# Reading a nanobody interface on an archaeal Mrr domain protein

The target, an archaeal type IV restriction endonuclease Mrr domain-containing protein: MSFVEKTLTDLAKHVFSEKYEFIKGPHKFKGNSGKSWTFDAIVKTKLNTFGLFIRDWKREISITQLRQLHKACIDTNIQGGIMVCNITTDFSREYSTQFGIQLLSRGHLISTLKRRQFQNDF

The starting nanobody: EVQLVESGGGVVQPGGSLRLSCAASGFTSSDNPMYWYRQAAGIERELIASISGSRNTYYADSVKGRFTISRDNSENTMYLQMNSLRAEDTGLYYCVKLTPELEEVDLRFLVWGQGTLVTVSS

The site includes a hydrophobic patch at target Phe16, Tyr20 and Phe50, the stretch from Thr97 to Gln102, and a helix bearing His70 and Ile74. Numbering is sequential along each chain and follows no antibody scheme. Every structure and binding effect here is computed, not measured.

## CDR1 and its partners in CDR2 and CDR3

Problem: What is the verdict on Tyr35→Leu in the binder's CDR1?

Solution: Strongly detrimental, by prediction. Tyr35 hydrogen-bonds to the backbone of target Thr97 and Gly100 and rests against Gln98 and Gly100. Leucine lacks both ring and hydroxyl, which may be why the mutant cannot be placed reliably.

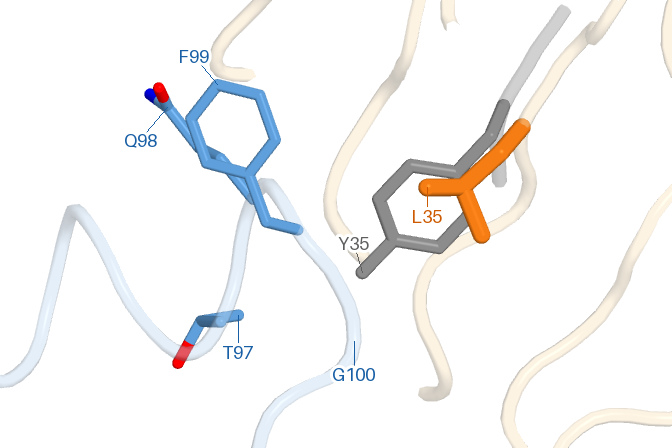
Tyr35→Leu beside target Thr97 to Gly100, with the old side chain gray, the new one orange and target residues blue. Only one of the repeated predictions is pictured each time, with dashes for its possible hydrogen bonds; the description keeps to bonds found in a majority of the models.

Problem: Do Leu98→Ser, Leu107→Lys and Arg108→Ser in CDR3 favour binding or disfavour it?

Solution: They are predicted to disfavour it heavily, and no dependable pose emerges. Originally, Leu98 touches target Gly100, Leu107 sits against the hydrophobic patch, and Arg108's backbone bonds to target Gln102. A charge among aromatic rings is plausibly costly, but its effect is not isolated.

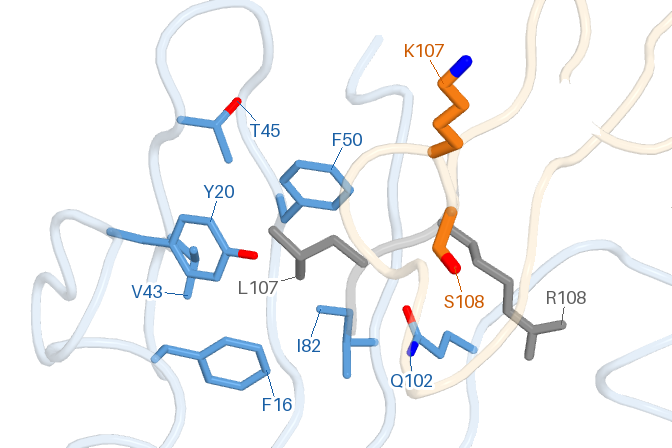
Leu107→Lys and Arg108→Ser, laid onto the earlier pose, near target Phe16, Tyr20, Phe50 and Gln102.

Problem: How should Tyr35→Phe with Glu103→Ile and Leu107→Pro rank against the start?

Solution: Far below it in predicted binding, with its placement uncertain. The changes remove Tyr35's hydroxyl, the charge pairing Glu103 with target Lys46, and the leucine on the patch. Any of these could matter.

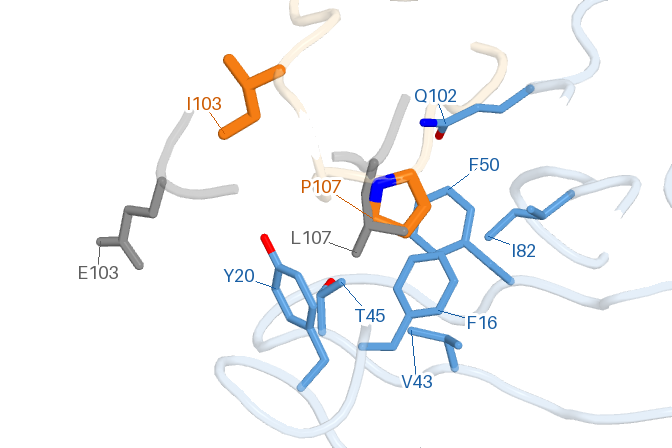
Leu107→Pro and Glu103→Ile with target Phe16, Tyr20 and Phe50.

Problem: What verdict would you give Asp106→Gln in CDR3?

Solution: Favourable; predicted binding goes up, and this becomes the best design so far. The neutral amide gives up a salt bridge to target Arg116, while the backbone bond to target Gln102 survives. Binder Glu101 gains contact with target Phe50, but these contacts do not clearly explain the improvement.

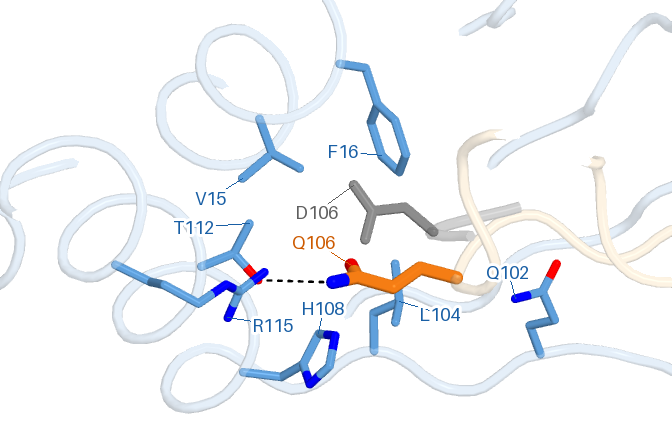
Asp106→Gln with target Val15, Phe16, Gln102 and Thr112.

Problem: With Tyr35→Lys, Tyr58→Trp and Gln106→Tyr, does the binder hold on as well as before?

Solution: No, it is expected to hold on far less well, and its pose is unresolved. Lysine replaces the hydrogen-bonding Tyr35, while larger side chains replace CDR2's Tyr58, against target Gln98 and Phe99, and Gln106, beside target Gln102. Losing Tyr35 might be enough.

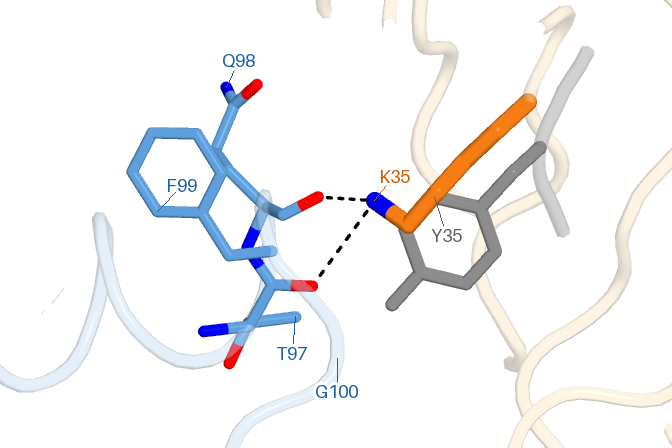
Tyr35→Lys beside target Thr97 to Gly100.

Problem: Is Tyr35→Leu with Glu101→Leu and Phe109→Asn a gain-of-binding mutant?

Solution: No, predicted binding falls sharply, and the pose shifts. Leu35 touches target Phe99 without tyrosine's hydrogen bonds. In CDR3, Leu101 gains target Tyr20 but loses the bond to Thr45, and Asn109 leaves target Asn48, Phe50 and Gln79 for target Leu47. The blame cannot be apportioned.

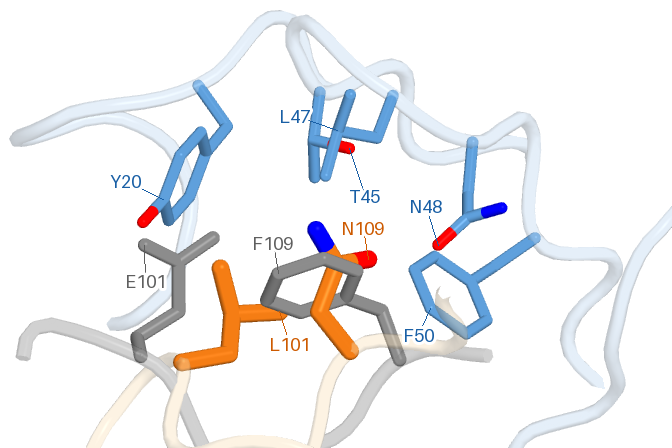
Glu101→Leu and Phe109→Asn near target Thr45, Leu47 and Phe50, with the old binder laid onto the new pose.

## The rim of the interface

Problem: What is the verdict on Glu104→Phe in CDR3?

Solution: Strongly detrimental to modelled binding. Glu104 only grazes target Lys19, Tyr20 and Arg116, and phenylalanine merely brushes Arg116. The harm may be indirect, since binder Glu101 loses its hydrogen bond to target Thr45 and its contacts with Thr45 and Phe50.

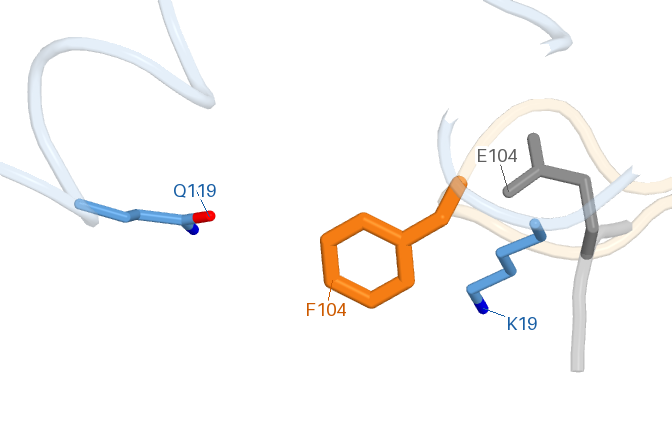
Glu104→Phe with target Lys19 and Gln119, the old binder laid onto the new pose.

Problem: Does Ser50→Asn in CDR2 favour binding or disfavour it?

Solution: It greatly disfavours predicted binding. Serine scarcely reaches target Gln98, whereas the longer asparagine hydrogen-bonds to its backbone. Yet binder Glu101 again lets go of target Thr45 and Phe50, so a local gain may be outweighed elsewhere.

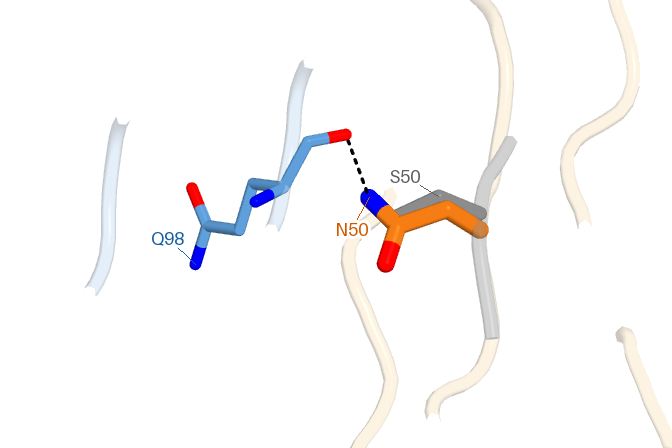
Ser50→Asn beside target Gln98.

## Around target Gly100 and the hydrophobic patch

Problem: How should Leu110→Phe in CDR3 rank against the best design so far?

Solution: Far below it, as computed. The backbone bond with target Gln79 remains, and the ring adds contact with Gly100. However, binder Leu107 loses target Tyr20 and binder Glu101 loses target Phe50, suggesting that the bulk displaces the loop.

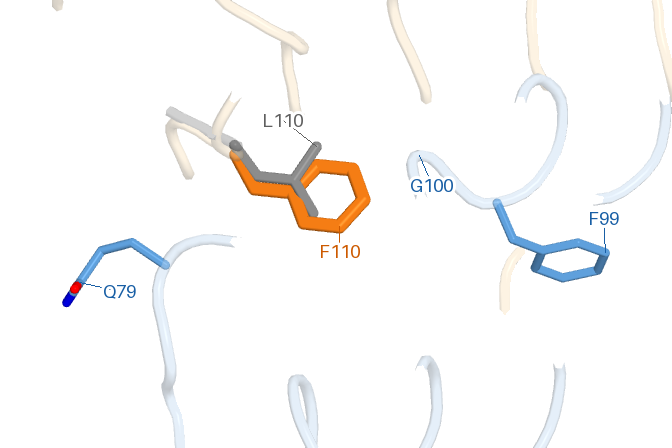
Leu110→Phe with target Gln79, Phe99 and Gly100.

Problem: What verdict would you give Leu107→Phe?

Solution: Unfavourable; predicted binding drops steeply. The ring keeps target Phe16 and Phe50 but trades Tyr20 for Ile82, and binder Phe109 slips off target Gln79. Shape seems to matter here as well as hydrophobicity.

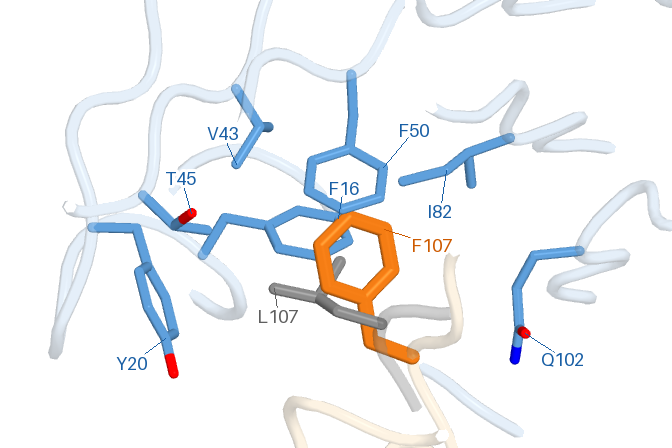
Leu107→Phe among target Phe16, Tyr20, Phe50 and Ile82.

Problem: Does the Tyr35→Thr mutant hold on as well as before?

Solution: No, its modelled grip is far weaker, with no trustworthy pose. Threonine has a hydroxyl, but is probably too short to reach the backbone of target Thr97 and Gly100 as tyrosine does.

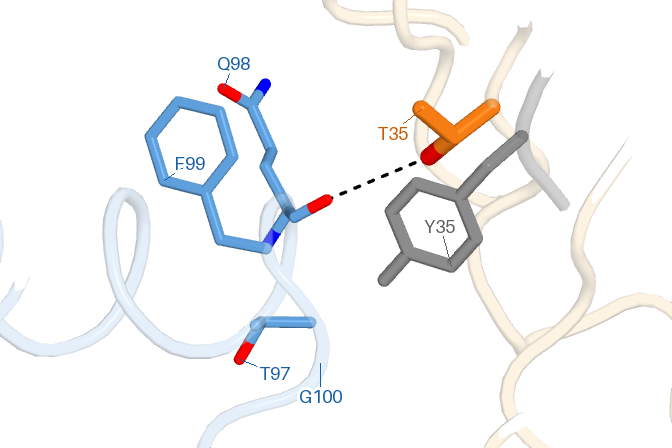
Tyr35→Thr beside target Thr97 to Gly100.

## CDR3 and CDR2 along target Gln79, Gln98 and Gln102

Problem: Do binder Leu98→Gln, Arg108→Leu and Phe109→Tyr make a gain-of-binding mutant?

Solution: Yes, it gains predicted binding and becomes the best design so far. Binder Gln98 only skims target Gly100, where leucine lay snugly. Leu108 preserves arginine's contacts with target Gln102, and Tyr109 keeps a ring against target Asn48, Phe50 and Gln79. Binder Tyr35 and Glu44 gain target Gln98 and Ile74 respectively, while binder Glu101 loses target Phe50. No single change can take the credit.

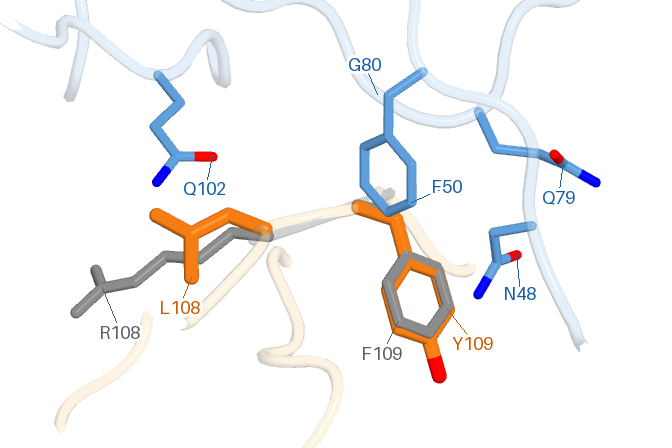
Phe109→Tyr and Arg108→Leu with target Asn48, Phe50, Gln79 and Gln102.

Problem: What is the verdict on Tyr58→Val, Glu101→Tyr and Leu110→Phe?

Solution: Severely detrimental in prediction, leaving no convincing pose. The mutant removes the ring against target Gln98 and Phe99 and the carboxylate now bonded to target Thr45 and Asn48. It also repeats Leu110→Phe, already costly alone.

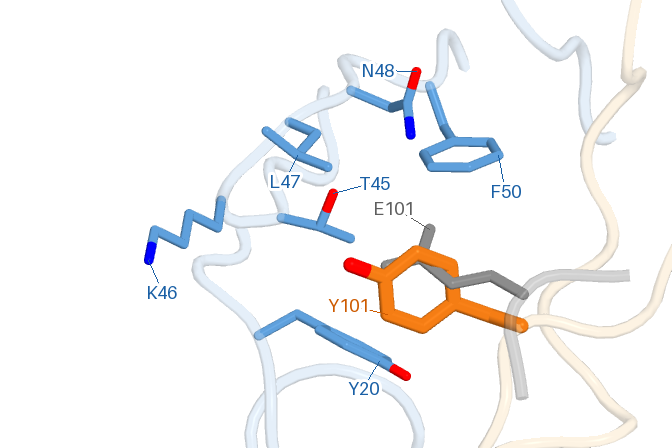
Glu101→Tyr near target Tyr20, Thr45, Asn48 and Phe50.

Problem: Do Glu104→Asp, Leu108→Ile and Leu110→Ala favour binding or disfavour it?

Solution: They strongly disfavour computed binding. Glu104, which now forms a salt bridge with target Arg116, gives way to an aspartate bonded to target Tyr20. Ile108 retains target Gln102. Ala110 keeps its backbone bond but no longer reaches target Gly100, one possible cause.

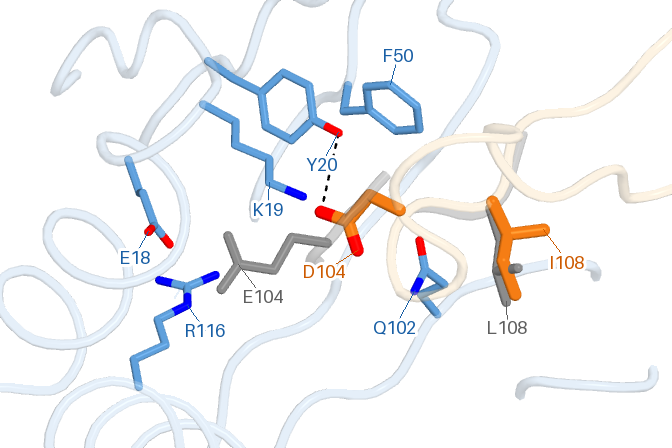
Leu108→Ile and Glu104→Asp with target Tyr20, Gln102 and Arg116.

Problem: How should Tyr58→Leu with Leu108→Val and Tyr109→Phe rank against the best design so far?

Solution: Far below it, by prediction. Each smaller side chain sheds some packing: Leu58 against target Phe99, Val108 against target Gln102, and Phe109 against target Gln79. Framework Tyr37 and Arg45 also lose hydrogen bonds to target His70 and Ile74, suggesting a broadly loosened interface.

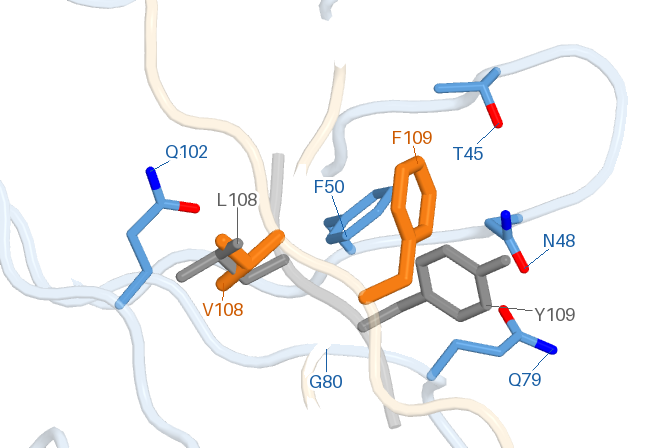
Tyr109→Phe and Leu108→Val with target Asn48, Phe50, Gln79 and Gln102.

Problem: What verdict would you give Glu104→Asp alone?

Solution: Neutral; predicted binding is about flat, and Glu104 stays. The shorter aspartate makes no lasting contact, so losing attraction to target Arg116 may be offset by escaping repulsion from target Glu18. This points to binder position 108 or 110 in the earlier Asp104 triple mutant's decline.

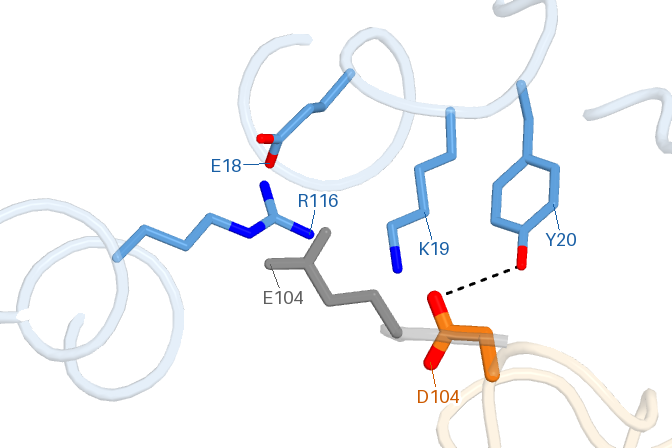
Glu104→Asp with target Glu18, Lys19, Tyr20 and Arg116.

Problem: With Thr57→Phe, Glu104→Trp and Leu110→Tyr, does the binder hold on as well as before?

Solution: No, it is predicted to hold on far less well. In CDR2, Phe57 only grazes target Gln98, as threonine does. Trp104 exchanges the salt bridge for target Val15, Phe16 and Tyr20, and Tyr110 adds packing and bonds to the backbone of target Phe99 and Gly100. But binder Tyr35 loses packing against target Gly100, and binder Arg45 its bond to target Ile74. The new rings may crowd out established contacts.

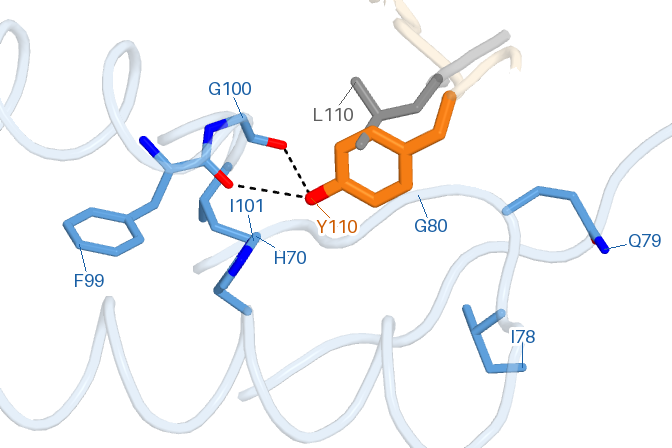
Leu110→Tyr with target Gln79, Gly80, Phe99 and Gly100.

## The whole interface

The best design overall carries Leu98→Gln, Asp106→Gln, Arg108→Leu and Phe109→Tyr, and is predicted to bind far better than the start: EVQLVESGGGVVQPGGSLRLSCAASGFTSSDNPMYWYRQAAGIERELIASISGSRNTYYADSVKGRFTISRDNSENTMYLQMNSLRAEDTGLYYCVKQTPELEEVQLLYLVWGQGTLVTVSS

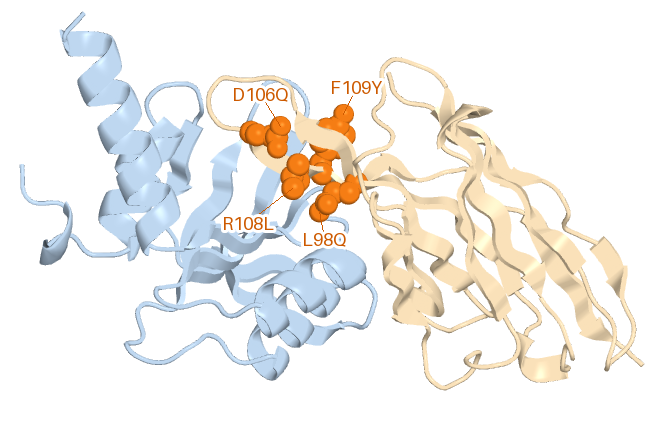
The final complex, with the target pale blue, the binder pale orange and side chains that differ from the start as orange spheres.

What does this target want? The predictions favour tyrosine at binder position 35, reaching the backbone of target Thr97 and Gly100, leucine at 107 on the hydrophobic patch, and leucine at 110 beside target Gln79. They prefer glutamine to aspartate at binder 106 and serine to asparagine at binder 50, and accept either acidic residue at 104.

Less directly, they support binder Glu101 bonding to target Thr45, Tyr58 against target Gln98 and Phe99, and the binder's Gln98, Leu108 and Tyr109 as a set. Framework Tyr37, Arg45 and Trp112 meet the target helix around Ile74, though alternatives are untested.

The predictions argue against replacing binder Tyr35, putting aromatic rings at binder 104, 107 or 110, and adding a contact at the expense of those already in place.